# An antibody Fv against a bacterial endonuclease

The surface this Fv covers on its target, a bacterial endonuclease, is built from helices, the edge of a strand and nearby loops. It mixes tryptophan and leucine side chains with polar and charged ones.

Target sequence: METEDCKGYIYILTTKDNNVLYIGSTVDLKRRLRQHKNGHTIFTHKYHLSKLVWYQEFASISNARIREKQMKKWNRQWKINIINKLNPHWTDLDL

Starting Fv: VH: QVQLQQPGAELVKPGASVKLSCKASGYTFTKYNMHWVKQRPGHGLEWIGEIALLLGATNYNEKIQKKATLTADKSSSTAFMQLSSLTSEDSAVYYCARTPGLDGMDVWGAGTTVTVSS VL: DILLTQSPAILSVSPGERVSFSCRASQSVDDMLHWYQQRTNGSPRLLIKYASELASGIPSRFSGSGSGTDFTLSINSVESEDIANYYCQQGLSVTDTFGSGTKLEIK

This is the structural model for those sequences.
Amino acid sequence: METEDCKGYIYILTTKDNNVLYIGSTVDLKRRLRQHKNGHTIFTHKYHLSKLVWYQEFASISNARIREKQMKKWNRQWKINIINKLNPHWTDLDL
Amino acid sequence: QVQLQQPGAELVKPGASVKLSCKASGYTFTKYNMHWVKQRPGHGLEWIGEIALLLGATNYNEKIQKKATLTADKSSSTAFMQLSSLTSEDSAVYYCARTPGLDGMDVWGAGTTVTVSS
Amino acid sequence: DILLTQSPAILSVSPGERVSFSCRASQSVDDMLHWYQQRTNGSPRLLIKYASELASGIPSRFSGSGSGTDFTLSINSVESEDIANYYCQQGLSVTDTFGSGTKLEIK
Repeated sequence: METEDCKGYIYILTTKDNNVLYIGSTVDLKRRLRQHKNGHTIFTHKYHLSKLVWYQEFASISNARIREKQMKKWNRQWKINIINKLNPHWTDLDL
Repeated sequence: QVQLQQPGAELVKPGASVKLSCKASGYTFTKYNMHWVKQRPGHGLEWIGEIALLLGATNYNEKIQKKATLTADKSSSTAFMQLSSLTSEDSAVYYCARTPGLDGMDVWGAGTTVTVSS
Repeated sequence: DILLTQSPAILSVSPGERVSFSCRASQSVDDMLHWYQQRTNGSPRLLIKYASELASGIPSRFSGSGSGTDFTLSINSVESEDIANYYCQQGLSVTDTFGSGTKLEIK
């Protein structure tokens, strides 16, 4: 990695009923997840998006943000596919 | 340096089982997923399955007869694939390969050649 | 499941020529397509990720393009060390899929 960027993460949150998917990116996944659970992010708090169902680390936060924007445009089935590959029961990863 | 170490060869009898190992070094084992890929002589690459080392979850290729069981030992940073009820069709090279998720498989083992012979 | 069709099965070119490999997906994979090189008796090596991003340590004579269903790997000046099989791969569907491969021969 030749970038001045630090590593980053993409993550997917969902509701208890798995009916809404939220994609985000961050340099500090544990801190960001705490912010979502504590209601410090208006959208995810309003919709009770606190269950972490997928994430991936990237060597560069810049690359993570590019992929986040791309994934936000994905149809719902593609998001379901990547979750189902390795978290088929949609268990809260609870970091 | 990042490495995946596999034994070079295994000779087994038809009907037997074999457990192939893939020992990882040079990186945080649980941050990556491990894939297993089969290649018969003169054939292309066939995906067998993957294991998420953080969760312990597995995902197998449902389009081929399931012969594989994927496991891992976090304390030794080793992934395993057990192949059961072996026939001559299972004679192949078996690779392990890691992925950081949606990225490609960026590190591959050298492969283990399994020969099923009576 | 997503089927990846590679063509042609064999490419035969002279050193220094430009060569292109084709991979066609049965349904869109966005840019979630990766390319691998496998030399005789070697393990696969990642060349291109996300259709066009050069993997670490890969020479700049390799490039990739495409999105959706049609993808191309190119070598702009083939060298003898490039004799190998080349595979495309996608991991967007639940089952990962490899293409059938294209063999590159020199001369």

Every structure and outcome here is an in silico prediction, not a measurement. Residues are numbered sequentially along each chain, not by an antibody convention.

At the start, heavy-chain CDR2 gathers around target Leu86, while heavy-chain CDR3 lies against target Trp54, Gln56 and Ile82. The light chain covers target Arg67, Gln70, Trp74 and Trp78, and both chains form salt bridges to target Lys85. Each step is compared with the current lead, initially this design.

## Step 1: heavy-chain Asn59Pro

The predicted grip of the Asn59Pro variant loosens sharply. Asn59 rests against target Lys85, but with proline the complex cannot be placed reliably. Proline lacks a backbone NH and restricts the chain, so it may distort this flank of CDR2.

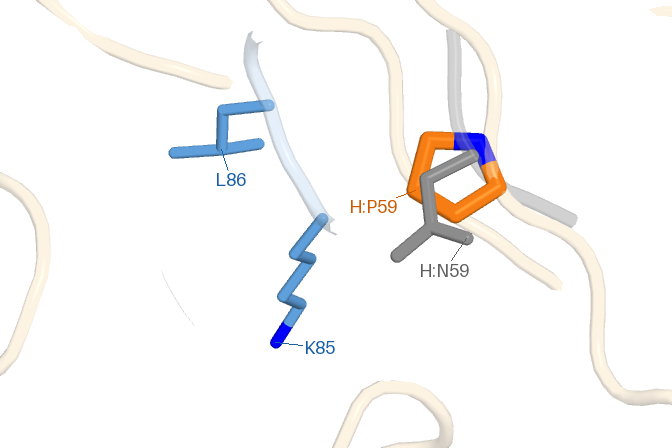
Heavy-chain Asn59Pro near target Lys85 and Leu86, with the old side chain gray, the new one orange and target residues blue. Only one of the repeated predictions is pictured each time, with dashes for its possible hydrogen bonds; some don't hold up in repeat predictions, and the text doesn't count them.

## Step 2: heavy-chain Leu102Met

Variant Leu102Met shows essentially no change in computed affinity. Methionine keeps the contacts with target Trp54 and Ile82 and the backbone hydrogen bond to Gln56, while trading packing against Gln56 for Met71 and Trp74. This largely hydrophobic patch seems to accept either side chain, and leucine stays.

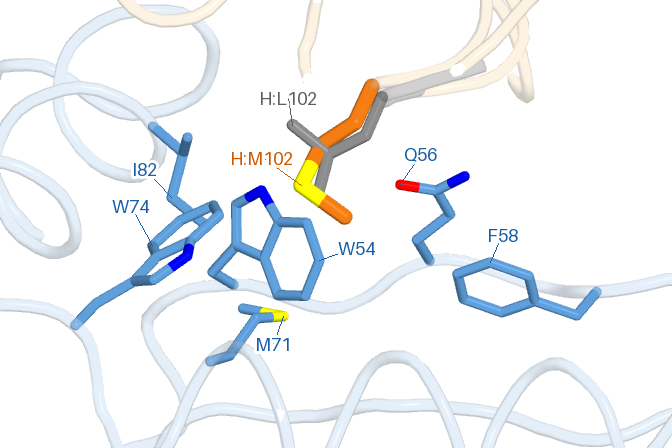
Heavy-chain Leu102Met among target Trp54, Gln56, Phe58, Met71, Trp74 and Ile82.

## Step 3: heavy-chain Pro100Ser/light-chain Met32Ala

This variant is predicted to lose affinity. Ser100 adds a hydrogen bond to target Gln56, but Ala32 hardly reaches target Trp74, which methionine covered. Light-chain Asp30 also loses its hydrogen bond to target Gln70. The new bond may not repay these losses, though the swaps cannot be judged separately.

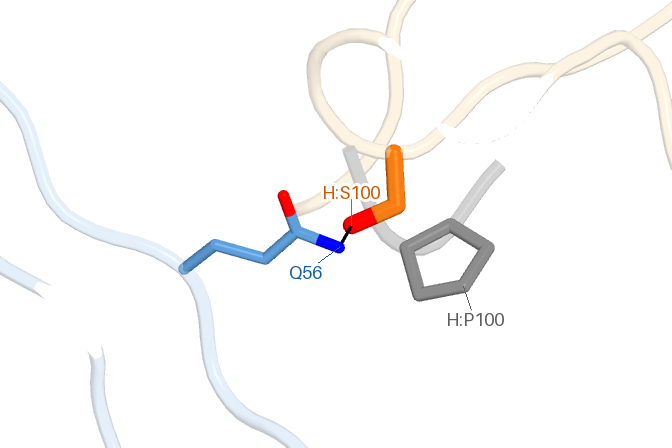
Heavy-chain Pro100Ser beside target Gln56.

## Step 4: heavy-chain Asn33Gly/Asp103Ser

The modelled grip loosens with Asn33Gly/Asp103Ser. Glycine gives up Asn33's contact with target Leu86, and serine only grazes target Gln56, to which Asp103 was hydrogen-bonded. Both swaps shorten a side chain that reached the target, so either could be responsible.

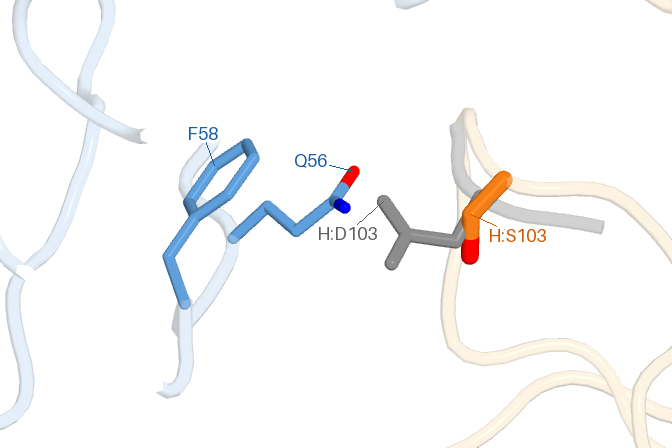
Heavy-chain Asp103Ser near target Gln56 and Phe58.

## Step 5: heavy-chain Leu102His/light-chain Val94Phe

Here the prediction is a large loss in affinity. Leu102 sat against target Trp54 and Ile82, and Val94 against target Asn81; the variant has no dependable binding arrangement to inspect. A polar imidazole may suit the hydrophobic patch poorly, or phenylalanine may be too bulky.

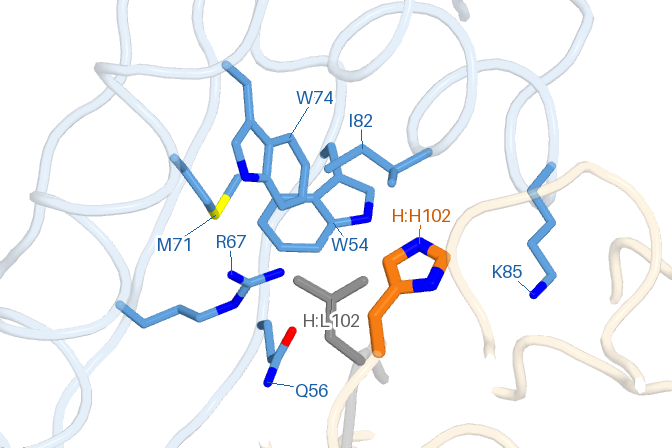
Heavy-chain Leu102His with target Trp54, Gln56, Met71, Trp74 and Ile82 among its surroundings.

## Step 6: heavy-chain Leu55Phe/light-chain Leu92Val

The Leu55Phe/Leu92Val variant loses predicted affinity. Phe55 keeps leucine's contacts with target Asn87 and Leu93. Leu92 spanned target Trp74 and Trp78, whereas the shorter valine reaches only Trp78, and light-chain Ser28 and Asp30 lose contacts nearby. That makes the light-chain swap the likelier cause.

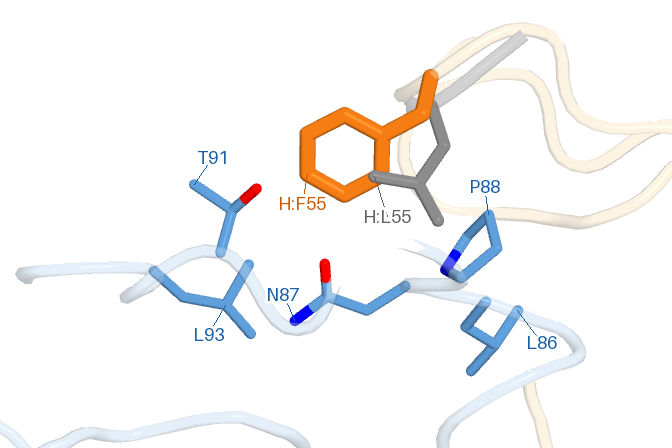
Heavy-chain Leu55Phe near target Leu86, Asn87 and Leu93, with the old binder superposed on the new pose.

## Step 7: light-chain Leu92Gly

With Leu92Gly, the computed grip loosens greatly. Glycine leaves target Trp74 and only brushes Trp78 and Asn81, while light-chain Ser28 also comes off Trp78. This single swap isolates position 92, where a substantial hydrophobic side chain appears necessary to cover both indole rings.

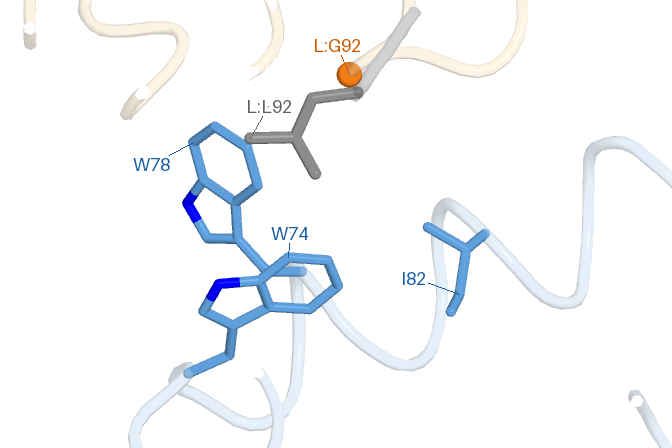
Light-chain Leu92Gly beside target Trp74, Trp78 and Ile82.

## Step 8: heavy-chain Leu55Phe/light-chain Tyr50Phe

This pair gives no appreciable change in predicted affinity and is not kept. Phe55 stays on target Leu93, exchanging Asn87 for Tyr55 and Leu86. Phe50 lies against target Arg67 as tyrosine did, so the hydroxyl seems dispensable here. The apparent tolerance of Phe55 adds to the suspicion on Leu92Val in step 6.

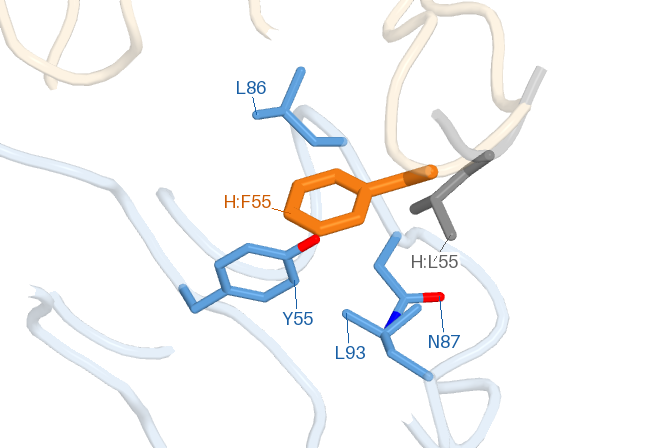
Heavy-chain Leu55Phe near target Tyr55, Leu86, Asn87 and Leu93.

## Step 9: heavy-chain Leu55Lys

The Leu55Lys variant gains predicted affinity and becomes the current lead. Lysine lets go of target Asn87 but keeps contact with Leu93 and adds a hydrogen bond to its backbone. An aliphatic stem with a charged tip plausibly suits this spot near the target's acidic C-terminus. Heavy-chain Asn59 also gains a hydrogen bond to the target Lys85 backbone, but that appeared in steps 2 and 7 without an overall benefit.

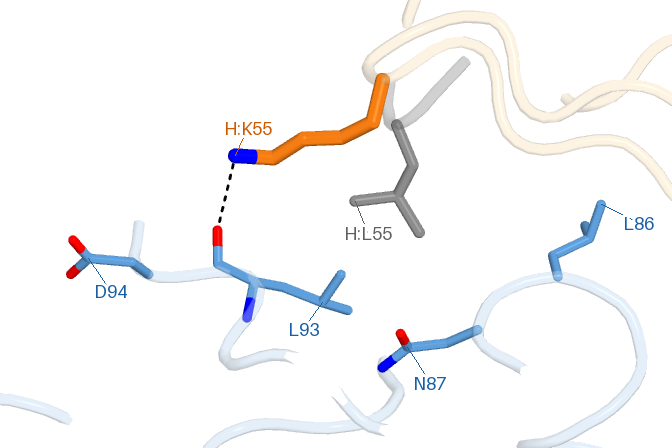
Heavy-chain Leu55Lys near target Leu86, Asn87, Leu93 and Asp94.

## Step 10: heavy-chain Leu54Phe/light-chain Asp30Val

The modelled grip of this variant is far looser. Position 54 is marginal to the interface with either side chain. Val30 still touches target Trp78 but cannot make aspartate's hydrogen bonds to Gln70 and Trp74. Heavy-chain Lys55, Ala57 and Asn59 lose interactions too, so the damage could begin in either chain.

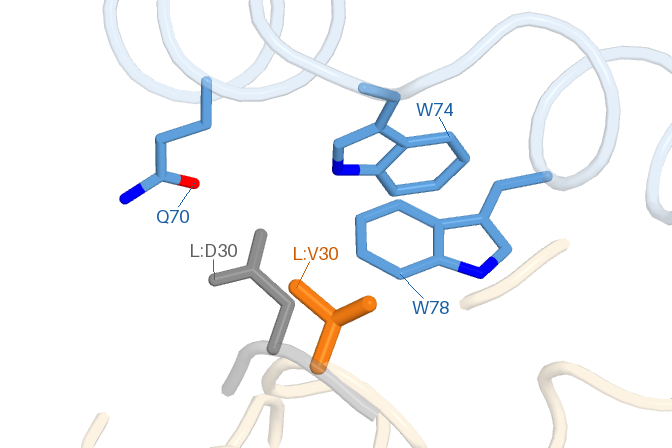
Light-chain Asp30Val beside target Gln70, Trp74 and Trp78.

## Step 11: heavy-chain Ala52Pro/light-chain Asp31Leu

Variant Ala52Pro/Asp31Leu shows a steep loss in computed affinity. Ala52 touched target Leu86, and Asp31 made a salt bridge to target Arg67 and a hydrogen bond to Gln70. Leucine can make neither bond, and proline may strain CDR2, but the resulting complex is too uncertain to confirm either explanation.

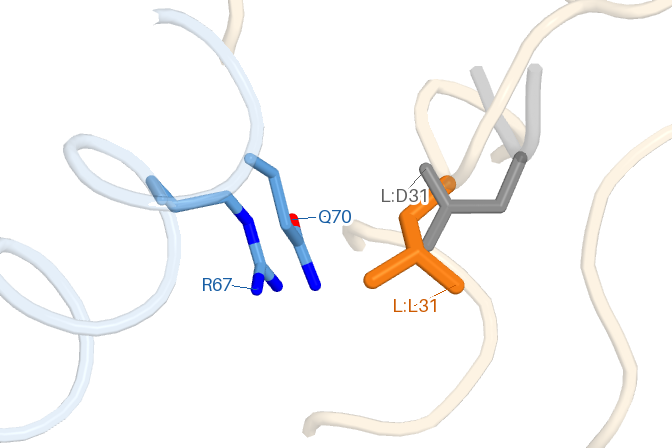
Light-chain Asp31Leu facing target Arg67 and Gln70.

## Step 12: heavy-chain Pro100Ile/Met105Ile

The Pro100Ile/Met105Ile variant is predicted to gain affinity, and both swaps join Lys55 in the current lead. Position 100 trades a backbone hydrogen bond to target Gln56 for packing against Glu57, while position 105 has no persistent target contact before or after. Heavy-chain Leu102 reaches target Trp74, and Asp103 loses its bond to target Gln56. CDR3 may sit more favorably, but these mixed changes do not clearly explain the gain.

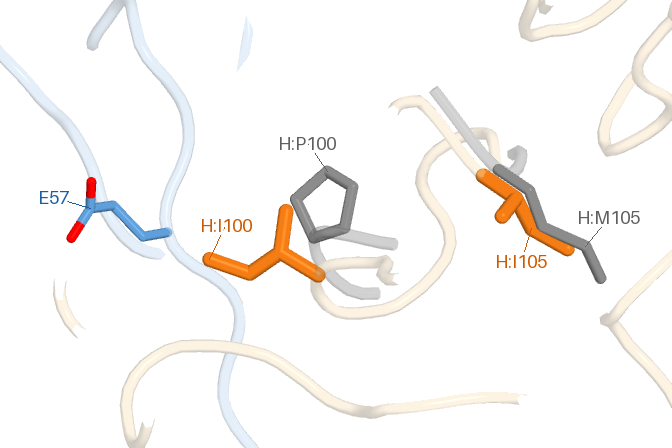
Heavy-chain Pro100Ile/Met105Ile, with target Glu57.

## Step 13: heavy-chain Asn59Tyr/light-chain Asp31Ser

The predicted grip slackens drastically with these swaps. Tyr59 hydrogen-bonds to the backbone of target Asn84 instead of Lys85, and heavy-chain Glu50 and Ala52 come off target Leu86. Ser31 keeps the hydrogen bond to target Gln70 but forfeits the Arg67 salt bridge. The missing charge, a shifted CDR2 or both could account for the loss.

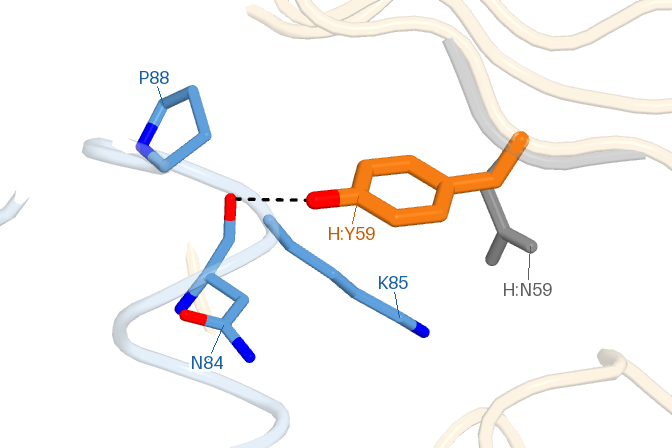
Heavy-chain Asn59Tyr near target Asn84, Lys85 and Pro88, with the old binder superposed on the new pose.

## Step 14: heavy-chain Ala52Tyr/light-chain Leu92Gly

The result is a large loss in modelled affinity. No trustworthy complex emerges. Tyrosine may crowd target Leu86 where alanine fitted, but stripping Leu92 from target Trp74 and Trp78 was already very costly alone, so we learn little about position 52.

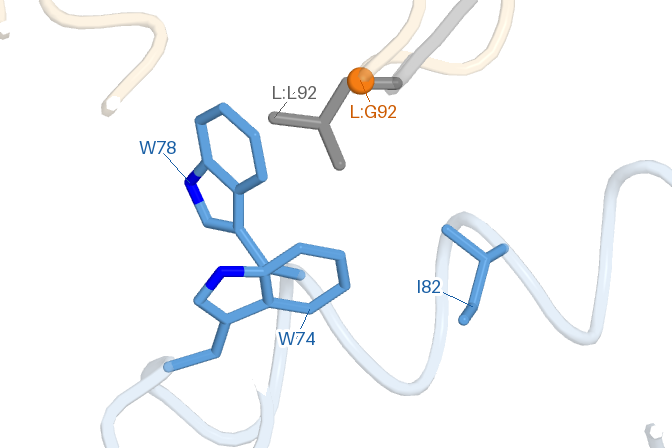
Light-chain Leu92Gly against target Trp74, Trp78 and Ile82.

## Step 15: heavy-chain Ala52Gly/light-chain Gly91Asn

The Ala52Gly/Gly91Asn variant gains computed affinity and becomes the current lead. Gly52 only skims target Leu86, and Asn91 keeps the backbone hydrogen bond that glycine made to target Lys85. In the heavy chain, Leu102 exchanges target Trp74 for Lys85, Asp103 recovers its bond to target Gln56, and Glu50 loses its Lys85 salt bridge. The benefit may come from this resettling, and neither swap can be credited alone.

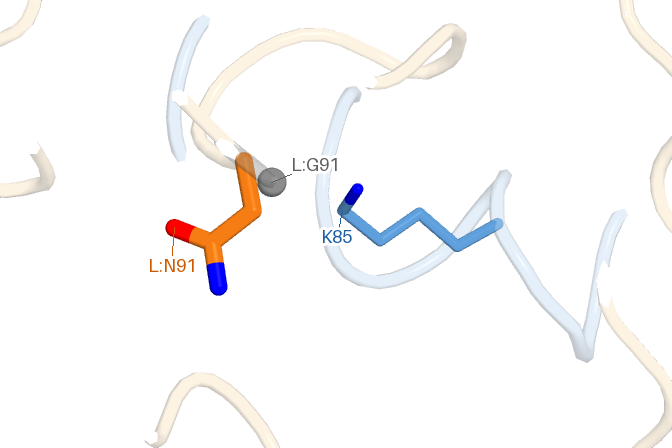
Light-chain Gly91Asn beside target Lys85.

## The final design

The best design overall carries heavy-chain Ala52Gly/Leu55Lys/Pro100Ile/Met105Ile and light-chain Gly91Asn. It is predicted to bind far better than the starting Fv, and its interface is modelled with confidence.

Final Fv: VH: QVQLQQPGAELVKPGASVKLSCKASGYTFTKYNMHWVKQRPGHGLEWIGEIGLLKGATNYNEKIQKKATLTADKSSSTAFMQLSSLTSEDSAVYYCARTIGLDGIDVWGAGTTVTVSS VL: DILLTQSPAILSVSPGERVSFSCRASQSVDDMLHWYQQRTNGSPRLLIKYASELASGIPSRFSGSGSGTDFTLSINSVESEDIANYYCQQNLSVTDTFGSGTKLEIK

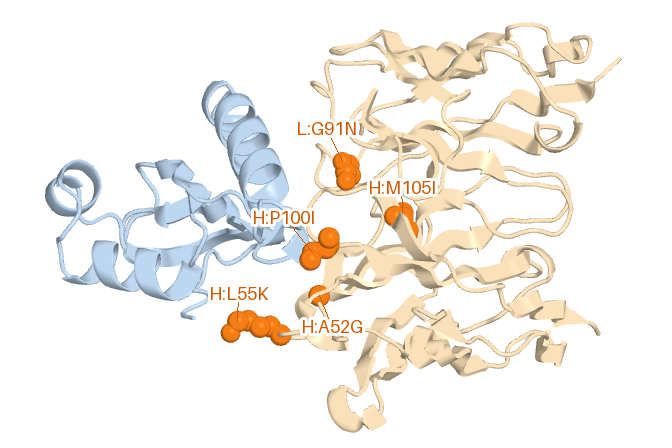
The final complex, with the target pale blue, the binder pale orange and side chains that differ from the start as orange spheres.

## What this target wants from a binder

The predictions favor hydrophobic cover for the target's tryptophans. The clearest case is light-chain Leu92 across target Trp74 and Trp78, with light-chain Met32 alongside. Heavy-chain 102 can be leucine or methionine against target Trp54 and Ile82.

They also favor polar partners around that cover, although this evidence comes from paired swaps: light-chain Asp30 for target Trp74, light-chain Asp31 for target Arg67 and Gln70, and heavy-chain Asp103 for target Gln56. Target Lys85 ends up held by light-chain Asp96 and the backbone of light-chain Asn91 and Ser93.

Beside target Leu93, lysine is preferred to leucine at heavy-chain 55, though its hydrogen bond does not persist in the final model. The isoleucines at heavy-chain 100 and 105 are supported only as a pair, as are heavy-chain Gly52 and light-chain Asn91.

The swaps most clearly disfavored are glycine at light-chain 92 and proline at heavy-chain 59. More tentatively, the predictions argue against removing the light-chain aspartates at 30 and 31, putting histidine at heavy-chain 102, or placing proline or tyrosine at heavy-chain 52 next to target Leu86.